The target is D-hexose-6-phosphate mutarotase from a Betaproteobacteria bacterium.

Target sequence: MNGLATIDFHGLPAIQIRAPDGACAIVTYHGAHIVSWIPAGGAEWIYLSEHSQFATAAPIRGGVPVVFPQFATYGPLPHHGILRTRVWRLVEGKVHNGRARVDFRSEDCDETRDVWPHGFGVELAVEVAGNHLEIAMQV

Starting nanobody, numbered sequentially along the chain like the target: QVQLAESGGGLVQPGGSLRLSCSASGGTFDIFLMGWYRQAPGKQRELVASIVDPREPITNYADSVKGRFTISRDNVEKRVYLEMNNLKPEDTAVYYCNAYTQSGRYWGQGTQVTVSS

Computed backbone of the complex, before any changes:
Amino acid sequence: MNGLATIDFHGLPAIQIRAPDGACAIVTYHGAHIVSWIPAGGAEWIYLSEHSQFATAAPIRGGVPVVFPQFATYGPLPHHGILRTRVWRLVEGKVHNGRARVDFRSEDCDETRDVWPHGFGVELAVEVAGNHLEIAMQV
Amino acid sequence: QVQLAESGGGLVQPGGSLRLSCSASGGTFDIFLMGWYRQAPGKQRELVASIVDPREPITNYADSVKGRFTISRDNVEKRVYLEMNNLKPEDTAVYYCNAYTQSGRYWGQGTQVTVSS
Repeated sequence: MNGLATIDFHGLPAIQIRAPDGACAIVTYHGAHIVSWIPAGGAEWIYLSEHSQFATAAPIRGGVPVVFPQFATYGPLPHHGILRTRVWRLVEGKVHNGRARVDFRSEDCDETRDVWPHGFGVELAVEVAGNHLEIAMQV
Repeated sequence: QVQLAESGGGLVQPGGSLRLSCSASGGTFDIFLMGWYRQAPGKQRELVASIVDPREPITNYADSVKGRFTISRDNVEKRVYLEMNNLKPEDTAVYYCNAYTQSGRYWGQGTQVTVSS
């Protein structure tokens, strides 16, 4: 597939997206976590801790996590909320008009409602081209 | 909890074909990503093929199996298939089904594929 590939990133499945100009990002399905971004013609911009545990129940240290619904410890929920340690569904991936984009979705379920008793639907879009990384979150 | 069951393994001659099947059961939930991994004796488990199924499926294959293996899935029946053609002795391994759901990652118990004269 030109520009979209599921790869193994330290034992976790991740989607790699690549624009025609070579801009590239890697986003794990675990947490919809951006773990790599390389602008076209450039070098890696994302820091990851060497102590990261790449497991489905643990947060990835570094990169760009999703923080929802709680920032840090400002509330009764885990640090930075509950979504960065859950698996997200890929709802669309495409290369269009010179840009590579993926859209992820995470929704409440019995497990999330046991911890935070509310309904939610969160979508995250990640898009790369040139020297740009665009991240859009919709709740 | 999700239970994964593989079938279709066996002994086959080089150049032959096998079709692996994996079914998921154990509750009502969406399976986001499915794949096949394999592990030969003394080697690490490696990804063989994966499929994620947004509006148009995105499939990926290990270089060693491209053009010979095809992954597909049935989202209604919650099954994934691996069609293996032109099998080679180096394809001999235990093949594991893998699934990701909203509740985590699950593995089957594996099915043996042996390619031998």

All structures and outcomes here come from computation, so they are predictions that no experiment has checked.

The first mutant combines T101P and S103Y in the binder's CDR3 and ranks far worse than the starting design. Originally, T101 only grazes target V87, and S103 has no lasting contact. The mutant cannot be placed on the target with confidence. Proline may distort the loop, or tyrosine may be too bulky, but the two effects cannot be separated.

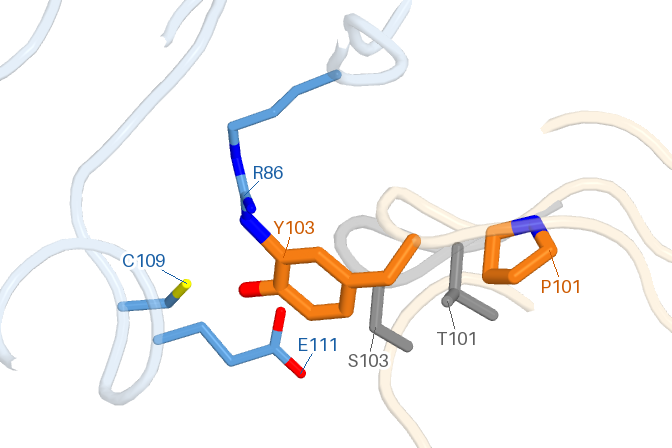
T101P and S103Y near target R86, C109 and E111, with old side chains in gray, new ones in orange and target residues in blue. In every panel, a dashed line is a polar contact in that particular model; some don't hold up in repeat predictions, and the text doesn't count them.

With D53E in CDR2, the binder ranks about the same as the start. Neither aspartate nor the longer glutamate holds a contact with the target, which probably explains the indifference. The starting sequence remains the best design so far.

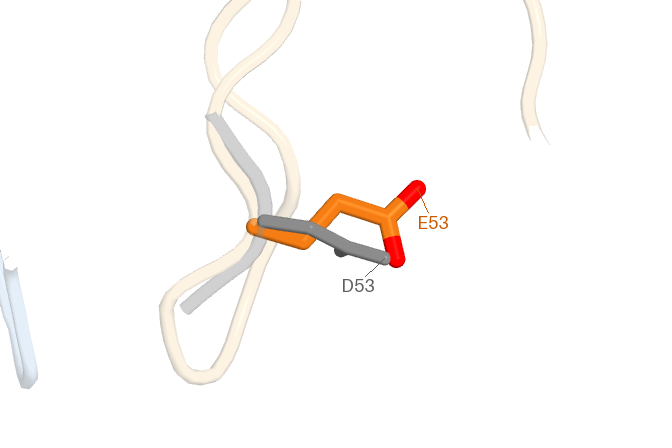
D53E, with no target residue near enough to be drawn.

Pairing F32L in CDR1 with Y100R in CDR3 gives a mutant that scores far below the start. Binder F32 normally lies against target V87, W88 and R89, and binder Y100 against target P13 and V87. With both rings gone, no reliable pose emerges. A smaller leucine and a charged arginine plausibly cover this largely nonpolar patch less well, though either could be responsible.

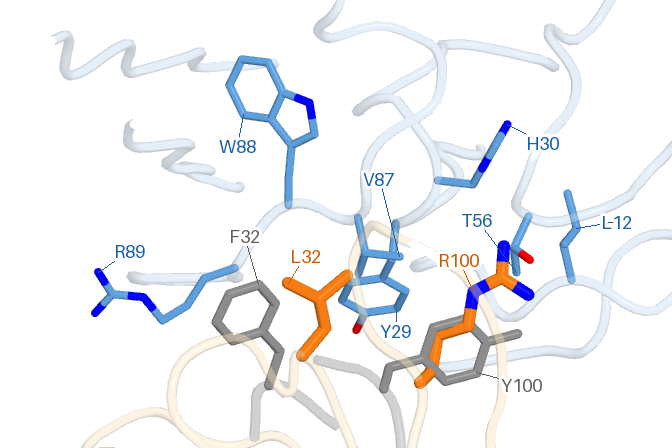
F32L and Y100R, laid onto the earlier pose, among target residues including Y29, V87, W88 and R89.

F32Y together with I58L in CDR2 ranks level with the start and is not kept. Tyrosine preserves the ring and its packing on target V87, W88 and R89. Binder I58 touches target L4 and L90, whereas leucine reaches only L4. Elsewhere, binder N60 gains a hydrogen bond to target T6, and binder R105 settles against target P13. These small gains and losses may cancel.

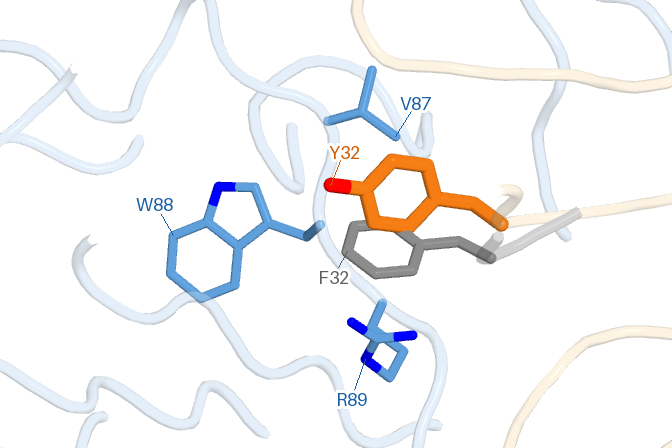
F32Y beside target V87, W88 and R89.

When F32Y is paired with Q102K in CDR3, the mutant ranks far worse than the start. Binder Q102 originally brushes target R86, V87 and E111, while the mutant's position on the target is uncertain. Since F32Y was tolerated alongside I58L, suspicion falls on the lysine, whose positive charge could be repelled by target R86.

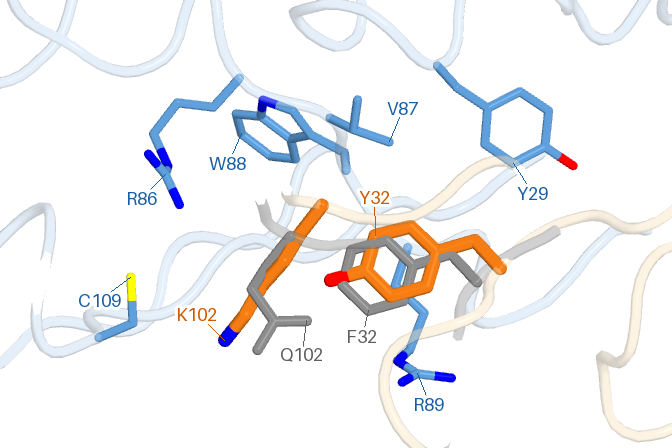
F32Y and Q102K with target residues including R86, V87, W88 and R89.

The CDR2 replacement P54A scores about even with the start. Proline rests on L90 and V91 in a target strand, and the smaller alanine only skims these and E92. Meanwhile, binder R55 begins to pack against target E92, perhaps making up the difference. The replacement is not carried forward.

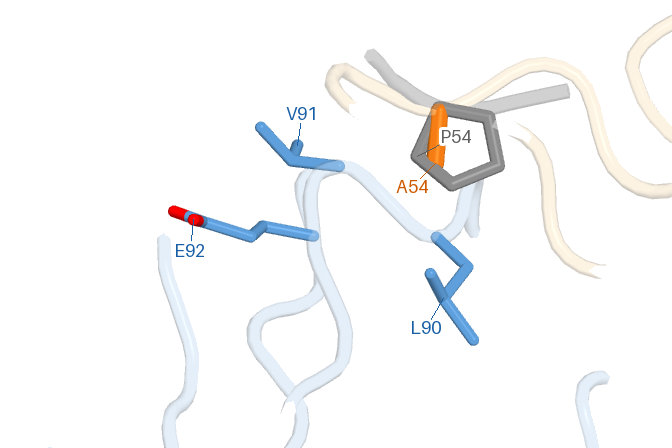
P54A next to target L90, V91 and E92.

A mutant carrying S50E in CDR2 and T101P scores below the start. Binder S50 and T101 make only glancing contact with target T6 and V87, respectively, and the mutant has no dependable pose. Both mutants containing T101P lose their pose, which casts doubt on the proline, but a charged glutamate beside target T6 could also be costly.

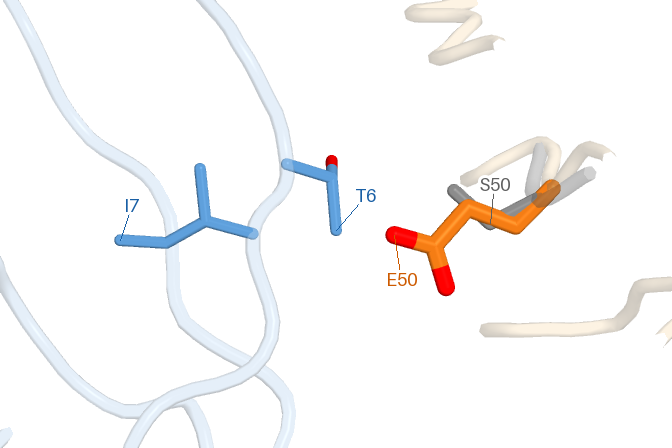
S50E near target T6 and I7.

P54Y ranks far worse than the start. Proline's packing on target L90 and V91 gives way to a complex that cannot be modelled with confidence. As alanine is tolerated here, the likely explanation is that a large aromatic ring has no room against this strand.

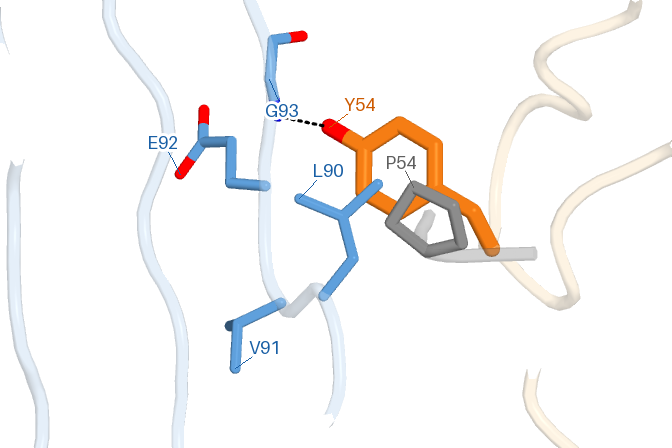
P54Y alongside target L90, V91, E92 and G93.

Combining D53E with Q102E makes the binder rank better than the start. Binder position 53 still has no stable contact. At position 102, however, glutamine's faint touch becomes a salt bridge to target R86, with packing on target V87 and a hydrogen bond to its backbone. Binder F32 also trades target R89 for P13 and Y29. D53E alone changed little, so Q102E probably supplies the gain, and a preference for negative charge fits the earlier result with lysine. Both replacements enter the best design so far.

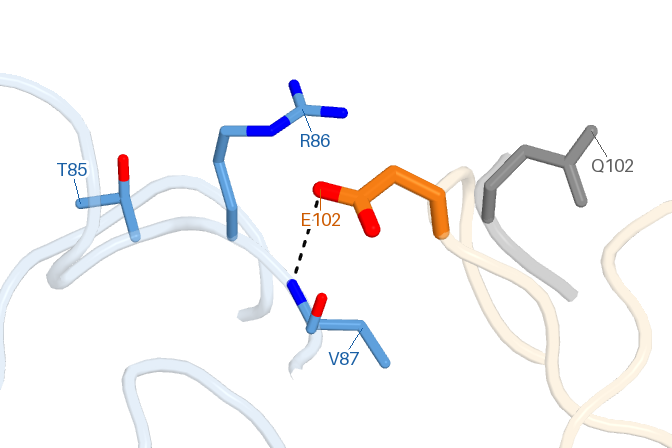
Q102E with target T85, R86 and V87, the old binder laid onto the new pose.

Adding T59L in CDR2 yields a mutant that scores below this new best. Threonine lightly touches target L4, leucine makes no persistent contact, and the pose moves. Binder F32 leaves target P13 for W88 and R89, binder L33 picks up target Y29, and binder E102 loses its hydrogen bond and packing with target V87. That loss may account for the drop, although the contacts do not reveal why the binder moves.

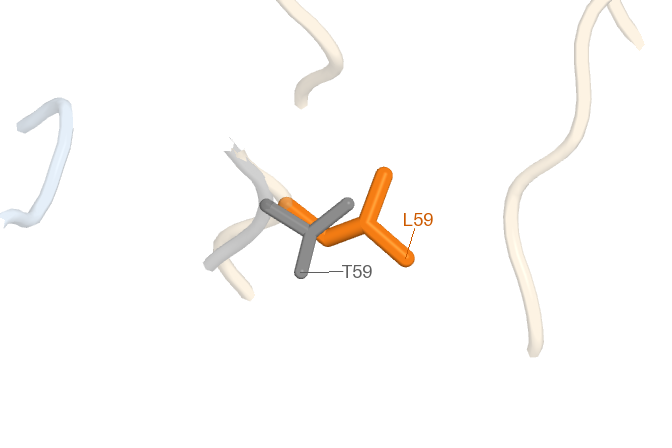
T59L, with no target residue close enough to appear.

P54L plus I58W ranks worse than the best design so far. Leucine covers target L90, V91 and E92, just as proline does in that design. Tryptophan keeps isoleucine's contacts with target L4 and I15 and adds L90 and G93, while binder S50 and N60 gain hydrogen bonds to target T6 and L4, respectively. Yet binder R55 loses its backbone hydrogen bond with target V91, and binder E102 loses its bond to the backbone of target V87. The added bulk may hold the binder away from these partners.

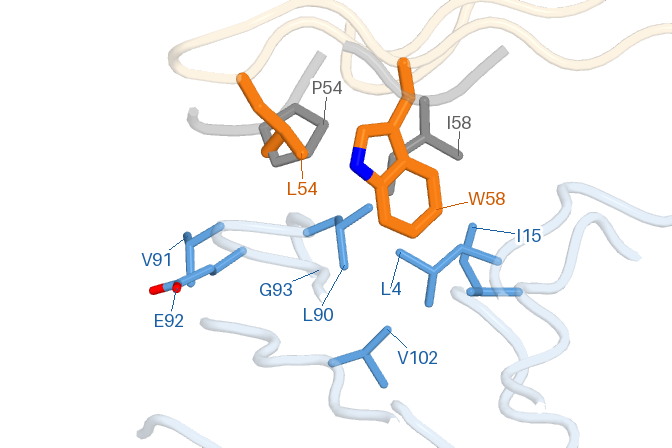
P54L and I58W among target residues including L4, I15, L90, V91, E92 and G93.

The CDR3 pair Y100F and E102D scores below the best design so far. Where tyrosine packs on target P13, phenylalanine also reaches Y29, T56 and V87. Aspartate, though, gives up glutamate's salt bridge to target R86 and its hydrogen bond, and only grazes target V87. The pose shifts, separating binder F32, R55 and I58 from target P13, V91 and I15, respectively. Aspartate has the same charge but is one carbon shorter, so reach may matter, although Y100F could share the blame.

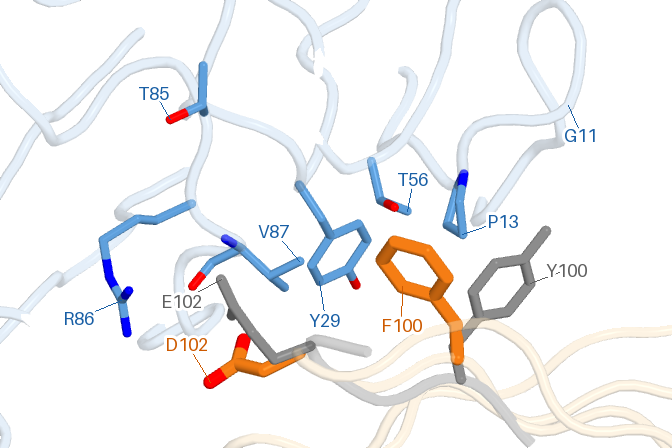
Y100F and E102D with target residues including P13, Y29, T56, R86 and V87.

P54A, now made in the binder carrying E53 and E102, ranks better than the best design so far. Alanine touches only target L90, where proline also covers V91 and E92. In exchange, binder R55 packs on target E92, binder V52 reaches target T6, and binder I58 moves from target I15 to L90. A small residue may let its neighbours settle closer. The same replacement made no real difference in the starting design, so its benefit appears to depend on context. This time it is kept.

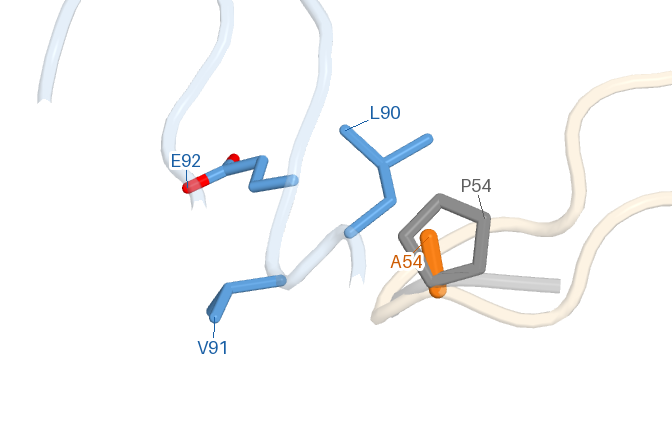
P54A beside target L90, V91 and E92.

With R55K in CDR2 and R105Q in CDR3, the mutant scores below the updated best. Lysine retains arginine's salt bridge and packing with target E92, as well as the backbone hydrogen bond to target V91. Neither residue at binder position 105 holds a contact. Binder E102 does lose its hydrogen bond to target V87, but the local contacts do not explain why.

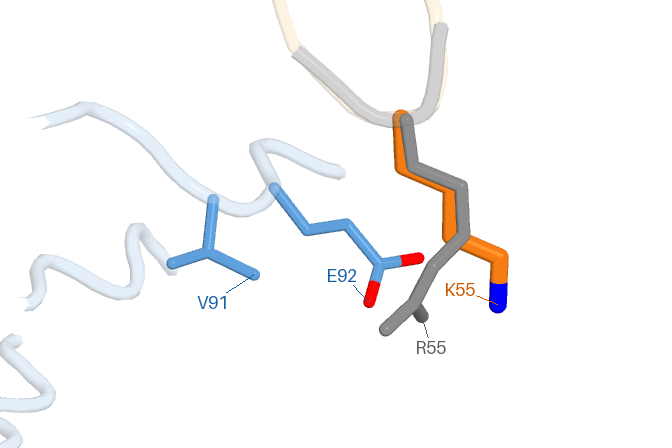
R55K with target V91 and E92.

S50N combined with R105Q ranks better than the best design so far, and both replacements are kept. Serine hardly reaches target T6, whereas asparagine packs against it and forms a hydrogen bond to its backbone. Binder I58 regains target I15, and position 105 still has no steady partner. A neutral amide suits an exposed strand backbone, making S50N the likelier contributor, though it is never tried alone.

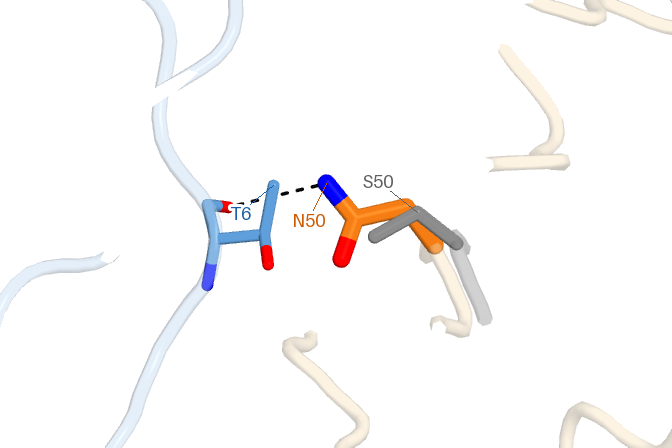
S50N next to target T6.

The overall best design carries S50N, D53E, P54A, Q102E and R105Q. It ranks far better than the start, and its interface is predicted with confidence.

Final sequence: QVQLAESGGGLVQPGGSLRLSCSASGGTFDIFLMGWYRQAPGKQRELVANIVEAREPITNYADSVKGRFTISRDNVEKRVYLEMNNLKPEDTAVYYCNAYTESGQYWGQGTQVTVSS

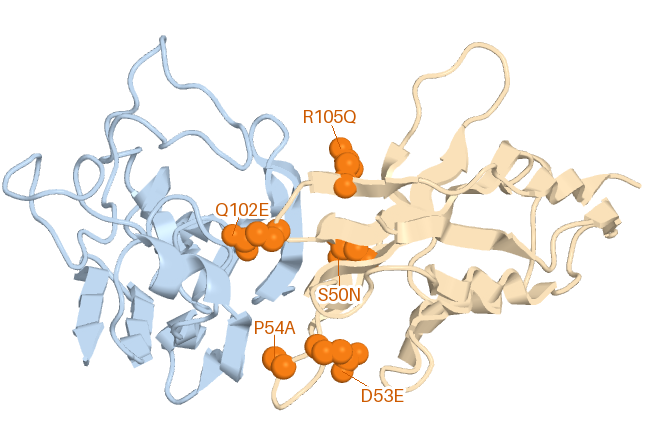
The whole final complex, with the target in pale blue, the binder in pale orange and side chains that differ from the start as orange spheres.

Against this target, the predictions favor a nonpolar core held by well-placed polar contacts. Aromatic residues at binder positions 32 and 100 cover the patch formed by target P13, Y29 and V87. Medium-sized hydrophobic residues at binder positions 33, 52 and 58 pack on target L4, T6, P13, I15, Y29 and L90, with a small alanine favored at 54. Around them, binder N50 and N60 hydrogen-bond to the backbone of target T6. Binder R55 pairs with target E92 and the backbone of V91, and a glutamate at binder position 102 reaches target R86 and the backbone of V87.

The predictions argue against bulk at binder position 54 and leucine at 59. Less certainly, because these were tried only in combination, they also disfavor a positive or shorter side chain at 102, proline at 101, glutamate at 50, tryptophan at 58, lysine at 55 and the loss of both rings at 32 and 100. Extra packing does not appear to pay when it costs the hydrogen bonds to the target's backbone.